# Side-chain swaps in a nanobody against a rhodanese-like protein

The target is a rhodanese-like domain-containing protein from Clostridioides mangenotii.

Target sequence: MVYKNISFQQLKEMVNSKNDILLLDVRNSNDFNMERLKNSVNIPLQYLYCDLGMIESYKNKKVIIYCYHGYRSVTACCILYDLGFKYLYNLKNGIEGEI

Starting nanobody, numbered sequentially rather than by an antibody scheme: EVQLVESGGGVVQPGGSLRLSCAASGFNFRSTSLYWYRQAAGIERELIARIGPSGTTDYVDSVKGRFTISRDNSENTMYLQMNSLRAEDTGLYYCAKLRRRSGPSDPMIWGQGTLVTVSS

The predicted pose of the binder on its target:
Amino acid sequence: MVYKNISFQQLKEMVNSKNDILLLDVRNSNDFNMERLKNSVNIPLQYLYCDLGMIESYKNKKVIIYCYHGYRSVTACCILYDLGFKYLYNLKNGIEGEI
Amino acid sequence: EVQLVESGGGVVQPGGSLRLSCAASGFNFRSTSLYWYRQAAGIERELIARIGPSGTTDYVDSVKGRFTISRDNSENTMYLQMNSLRAEDTGLYYCAKLRRRSGPSDPMIWGQGTLVTVSS
């Protein structure tokens, strides 16, 4: 399985744990700058291959990926899986209506 | 030049079956993960199935047990067998692969799509 879908409530529970978790926003930078989840890192989907070095240390750690509607983030999960990331979580339905 | 050409779409009654094909060229097919996506009107493309180079498969919950992804490395062709079709399966079906090049561009290479309409 490439990734596991999670709800917004599950995301909140995971980020409130004491584990080192990457919260990755794959929207464009303009959307990220206007509003975002707290403590998230932005790498727009089209730059994931370019900017891999920024997140490579998380290959064996939990990574939660999100976008606005939950579709682009699935593609991001597939990219990261292909690059050797092991613990991938997609925010089902994105952040629409949550922030 | 990478090419992905879908075929096999059409109109079918609920409960019916269709088999989609994706003829591929311009890359090392046998070493490449391949994907089926679908797009219903008014929403973004949705991943539905993935097949790895070794033949491992992944499906989204809404199609598990009804759809089967497969590949024929000798024919450079990926397939999607769709059974027990429902109205909500209606949409444009795309095959895709990861572009795997650096730079600002869509991370996927897409086919043109083949239309599936499930209606009574």

All structures and binding outcomes here are computed predictions, untested by experiment.

Trial 1. Thr56→Lys, in CDR2, is predicted to bind better than the starting design. Threonine makes no lasting contact, whereas the longer lysine just reaches the target's Met1 and Tyr81, and framework Ile43 gains contact with target Tyr71. The added reach may account for the gain, and this variant becomes the reference, the design on which further swaps are made.

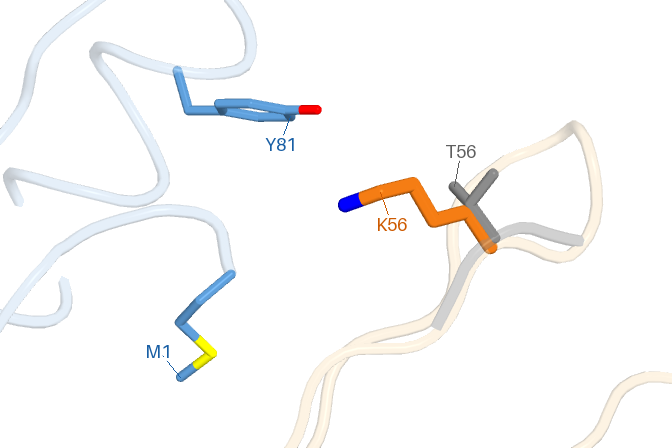
Thr56→Lys, with the old side chain in gray, the new one in orange and target residues Met1 and Tyr81 in blue. In every panel, a dashed line is a polar contact in that particular model; a bond that most other predictions lack is treated as absent in the text.

Trial 2. For Pro107→Met, in CDR3, the predicted effect is strongly negative. Proline lies against the target's Leu45, Tyr49 and Ile79, but the methionine variant cannot be placed reliably. The loop may depend on proline's rigidity in this particular sequence, and the swap is dropped.

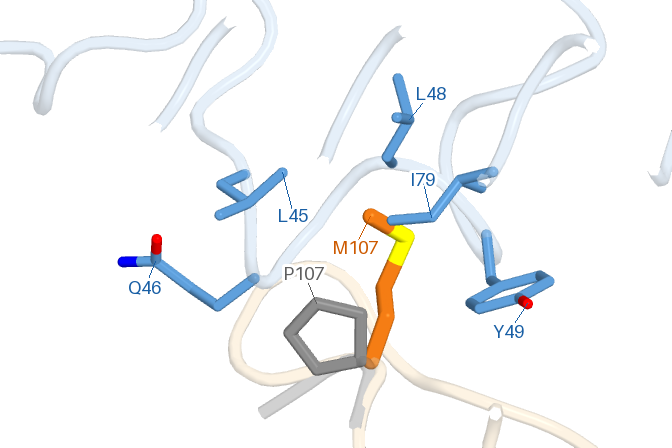
Pro107→Met overlaid on the earlier pose, near target Leu45, Tyr49 and Ile79.

Trial 3. With Asp58→Ile, in CDR2, the nanobody is predicted to bind far worse. Aspartate rests against the target's Met1, and replacing it with a branched hydrocarbon leaves no convincing complex. That contact alone does not explain so large a loss. The reference stands.

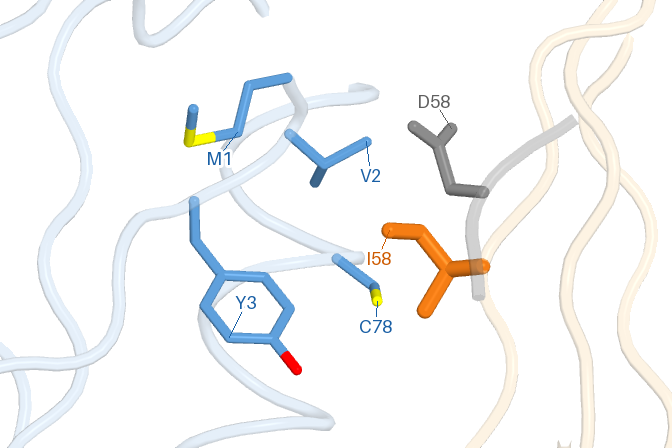
Asp58→Ile beside target Met1, Val2, Tyr3 and Cys78.

Trial 4. Ser54→Asp/Arg100→Ser/Pro107→Met, spanning CDR2 and CDR3, has a positive predicted effect. Asp54 hydrogen-bonds to target Tyr81, where serine had no stable partner. Arg100's packing against target Tyr49 gives way to a hydrogen bond from the Ser100 backbone, and Met107 covers the same residues as proline did. The nanobody also shifts: its Ser33 gains a hydrogen bond to target Asp82 and its Leu47 meets Thr75 and Cys78, while its Tyr35, Tyr37 and Ile43 release target Cys78, Thr75 and Tyr71, respectively. No single swap can be credited here, and all three enter the reference.

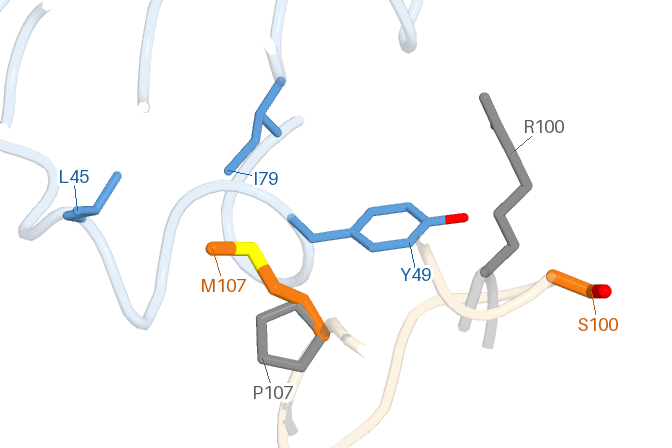
Pro107→Met and Arg100→Ser near target Leu45, Tyr49 and Ile79, with the old binder overlaid on the new pose.

Trial 5. Arg50→Tyr, in CDR2, is predicted to bind much worse. Arginine lies along the target's Cys78 and Tyr81 and forms a salt bridge with Asp82. Tyrosine offers bulk without positive charge, which may be why no dependable pose emerges. Arg50 stays.

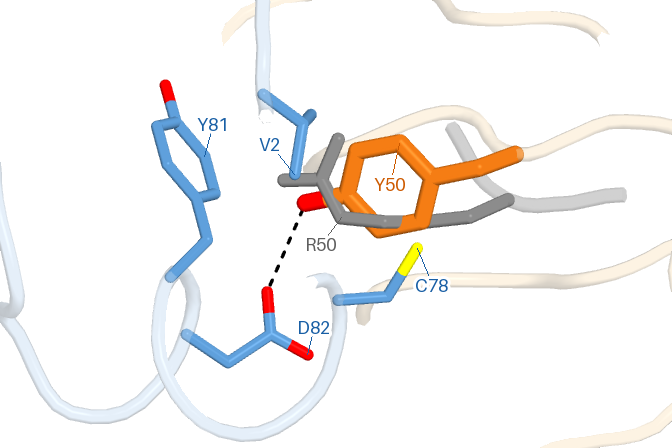
Arg50→Tyr among target Val2, Cys78, Tyr81 and Asp82.

Trial 6. The predicted effect of Arg50→Met is also strongly negative. Methionine is flexible like arginine's stem, yet cannot form the salt bridge to target Asp82, and the binding mode is again uncertain. The earlier loss therefore seems to involve more than tyrosine's rigid ring. The reference is unchanged.

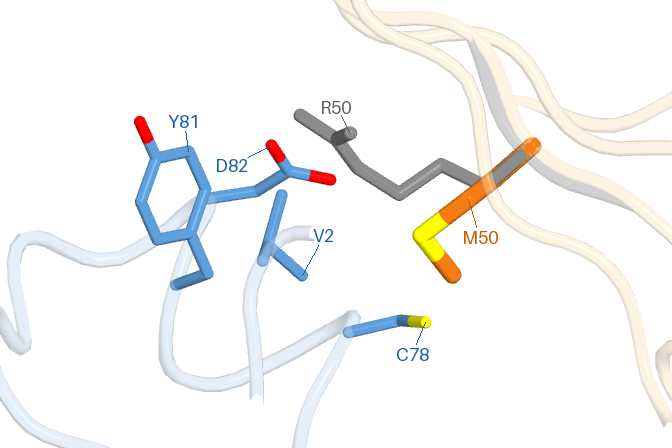
Arg50→Met overlaid on the earlier pose, with target Val2, Cys78, Tyr81 and Asp82.

Trial 7. Lys56→Ser has a large negative predicted effect. In the reference, lysine touches target Val2 and hydrogen-bonds to Tyr81, while serine appears too short to hold either. The binder's Asp54, Asp58 and Met107 also lose their respective contacts with Tyr81, Met1 and Leu45, suggesting that a long side chain here steadies the wider interface. Lysine is kept.

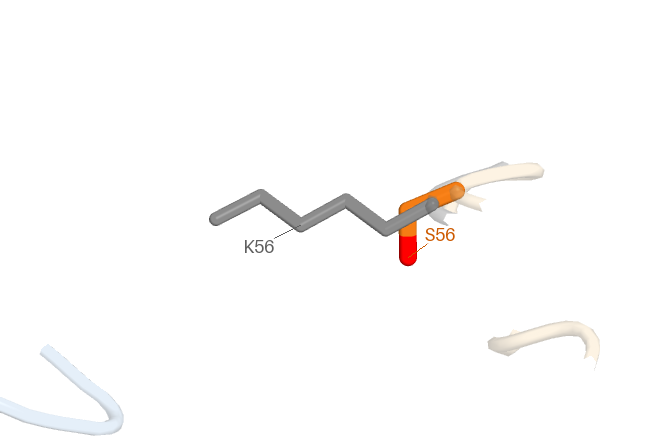
Lys56→Ser, with the old binder overlaid on the new pose and no target residue near enough to draw.

Trial 8. The combination Ser33→Asn/Arg101→Tyr/Gly103→Arg is predicted to bind far worse. Ser33, in CDR1, hydrogen-bonds to target Asp82, whereas CDR3 residues Arg101 and Gly103 only graze Tyr49 and Cys50. The variant has no trustworthy pose and is set aside. Disturbing the Asp82 bond is a plausible cause, though this trial cannot separate the swaps.

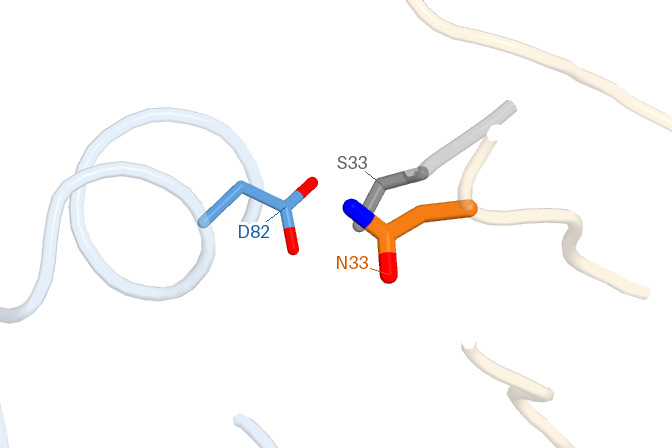
Ser33→Asn next to target Asp82.

Trial 9. Arg50→Leu gives a sharply negative predicted effect. Leucine is shorter and uncharged, and no well-defined complex replaces arginine's contacts with target Cys78, Tyr81 and Asp82. Since aromatic, flexible and branched neutral residues all fare badly, the salt bridge is probably what matters. The reference retains arginine.

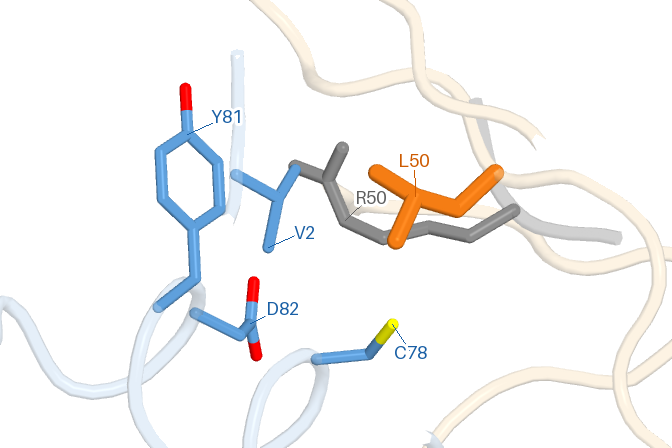
Arg50→Leu with target Val2, Cys78, Tyr81 and Asp82.

Trial 10. Tyr59→Phe, in CDR2, leaves predicted binding about the same. Either ring only brushes target Tyr3, so the hydroxyl seems dispensable. The binder's Tyr35 gains a hydrogen bond to the backbone of target Cys78 without evident benefit, and the swap is not adopted.

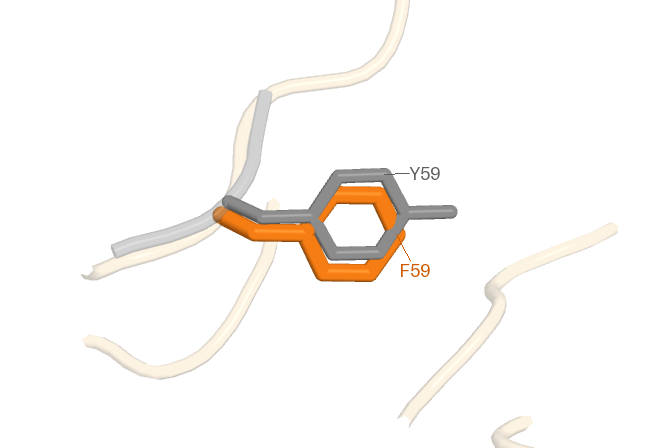
Tyr59→Phe, with no target residue close enough to draw.

Trial 11. With Asp54→Phe, the predicted effect is strongly negative. Aspartate hydrogen-bonds to target Tyr81, which the bulky, nonpolar phenylalanine side chain cannot do, and the variant's placement becomes uncertain. Either the lost bond or the added size could be responsible. Asp54 remains.

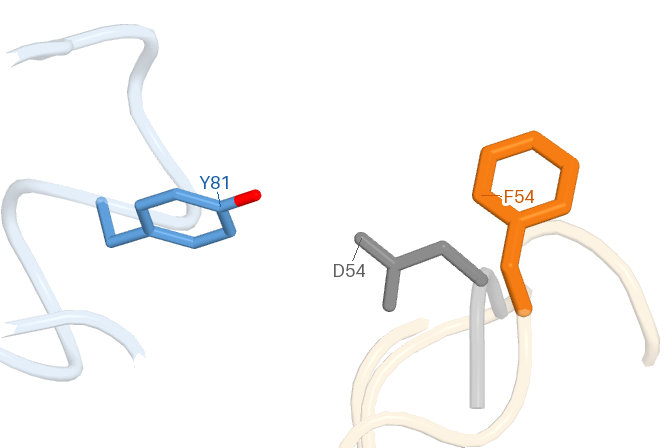
Asp54→Phe overlaid on the earlier pose, beside target Tyr81.

Trial 12. Asp58→Ile, now made on the reference from trial 4, is predicted to bind better. Aspartate contacts target Met1, Val2 and Cys78 and hydrogen-bonds to the Val2 backbone; isoleucine instead nestles against Val2, Tyr3 and Cys78. Binder Tyr35 gains a hydrogen bond to the Cys78 backbone, while Leu47, Arg50 and Lys56 give up some packing. The contrast with trial 3 suggests that the shifted pose lets a nonpolar side chain use this hydrophobic patch. This variant becomes the reference.

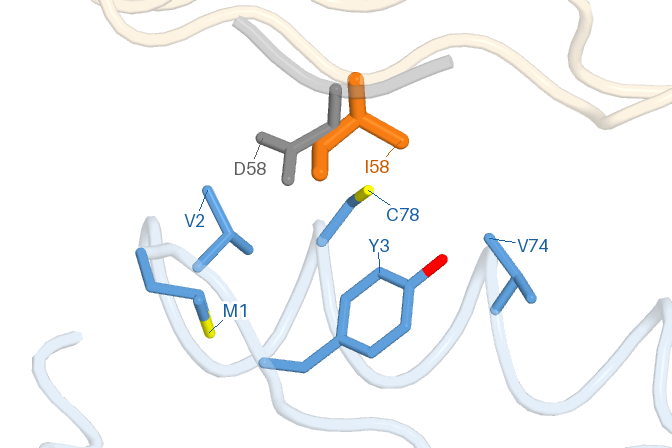
Asp58→Ile among target Met1, Val2, Tyr3, Val74 and Cys78.

Trial 13. The predicted effect of Gly103→Ile, in CDR3, is roughly neutral. Both residues merely skim target Cys50, although the neighboring binder residue Ser102 now packs against it. Position 103 appears too peripheral for extra hydrophobic bulk to help, and glycine stays.

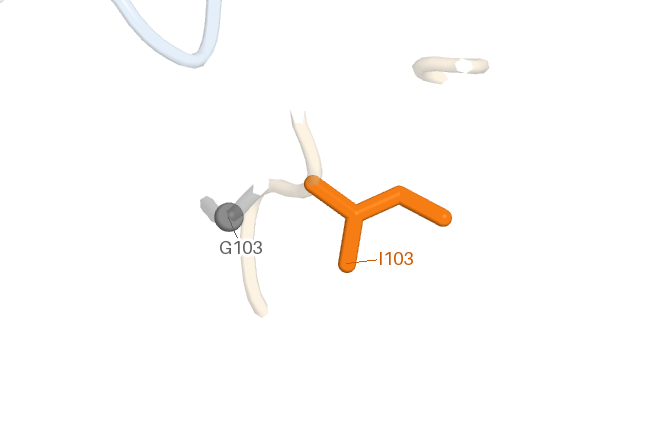
Gly103→Ile, with no target residue within drawing range.

Trial 14. Lys56→Met/Ile58→Val/Met107→Phe is predicted to bind about as well as the reference. Met56 trades the hydrogen bond to target Tyr81 for packing against Met1, Val2 and Tyr81, and Val58 keeps isoleucine's partners. Phe107 retains target Tyr49 and Ile79 but exchanges Leu45 for Gln46. Binder Ser102 and Ser105 pick up target Cys50 and Tyr47, while binder Met108 loses Ile79. The swaps may each be tolerated or may offset one another, and none is carried forward.

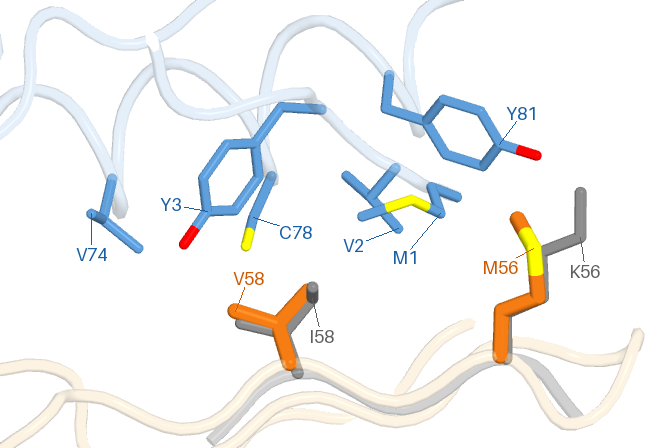
Ile58→Val and Lys56→Met near target Met1, Val2, Tyr3, Cys78 and Tyr81.

Trial 15. Met107→Pro, which restores the starting residue, is predicted to bind worse. Methionine spans the target's Leu45, Tyr49 and Ile79, whereas proline now reaches only Tyr49, and a new contact between binder Ser105 and target Tyr47 does not compensate. Methionine is kept. Given trial 2, its advantage apparently depends on the pose and the accompanying swaps.

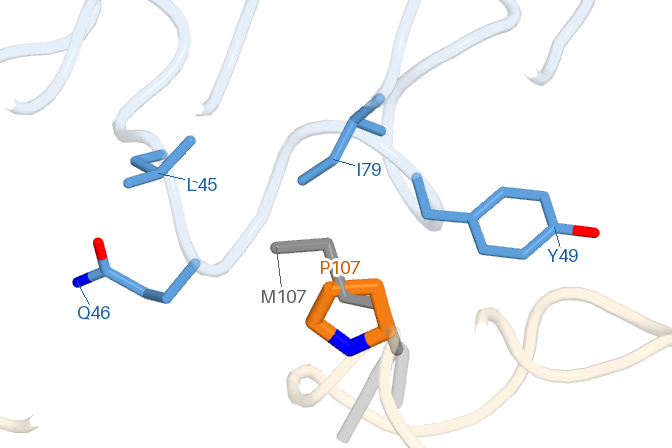
Met107→Pro beside target Leu45, Gln46, Tyr49 and Ile79.

Trial 16. For Ser33→Asn alone, the predicted effect is strongly negative. Asparagine still touches target Asp82 but loses serine's hydrogen bond to it, and the bonds from binder Tyr35 to Cys78 and binder Asp54 to Tyr81 also disappear. The larger amide probably fits poorly where a small hydroxyl sits, which could also account for trial 8. Serine stays.

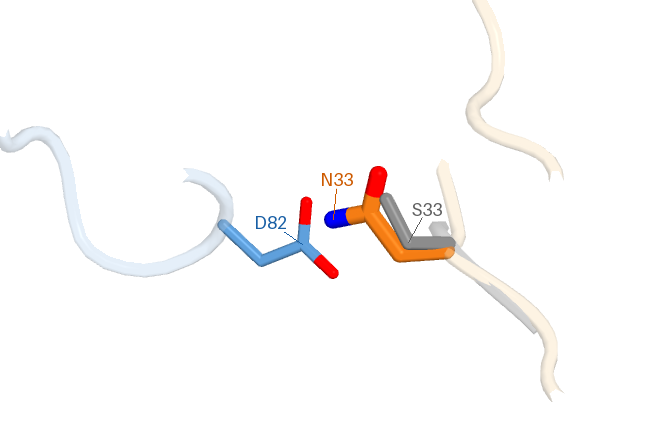
Ser33→Asn with target Asp82.

The best design overall comes from trial 12. It carries Ser54→Asp/Thr56→Lys/Asp58→Ile/Arg100→Ser/Pro107→Met and is predicted to bind far better than the start, with a confidently modelled interface.

Final sequence: EVQLVESGGGVVQPGGSLRLSCAASGFNFRSTSLYWYRQAAGIERELIARIGPDGKTIYVDSVKGRFTISRDNSENTMYLQMNSLRAEDTGLYYCAKLRSRSGPSDMMIWGQGTLVTVSS

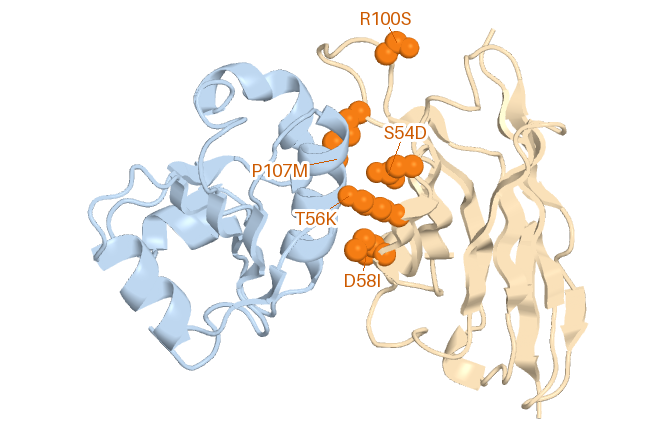
The final complex, with the target in pale blue, the binder in pale orange and side chains that differ from the start as orange spheres.

The predictions favor a binder that meets the target's Asp82 and Tyr81 with well-fitted polar groups. Asp82 takes a salt bridge from binder Arg50 and hydrogen bonds from the small Ser33 and from Tyr35, while Tyr81 bonds to binder Asp54 and Lys56. At position 56, length may matter more than charge, although methionine appears only alongside other swaps.

Around this polar core, the predictions favor a branched hydrophobic residue at binder position 58, against target Val2, Tyr3 and Cys78, and a long one at 107, against Leu45, Tyr49 and Ile79. In the final model, binder Leu98 and Met108 also cover Ile79, the CDR3 backbone at 99 and 100 hydrogen-bonds to Tyr49, and framework Asp61 pairs with target Lys92, though no trial isolates these contacts.

The swaps to avoid are neutral replacements for Arg50, asparagine at 33, phenylalanine at 54 and a short side chain at 56, while the single swaps at peripheral positions 59 and 103 offer little. The hydrophobic preferences depend on context: Ile58 and Met107 are each predicted to harm binding before the pose shifts and to help it afterward.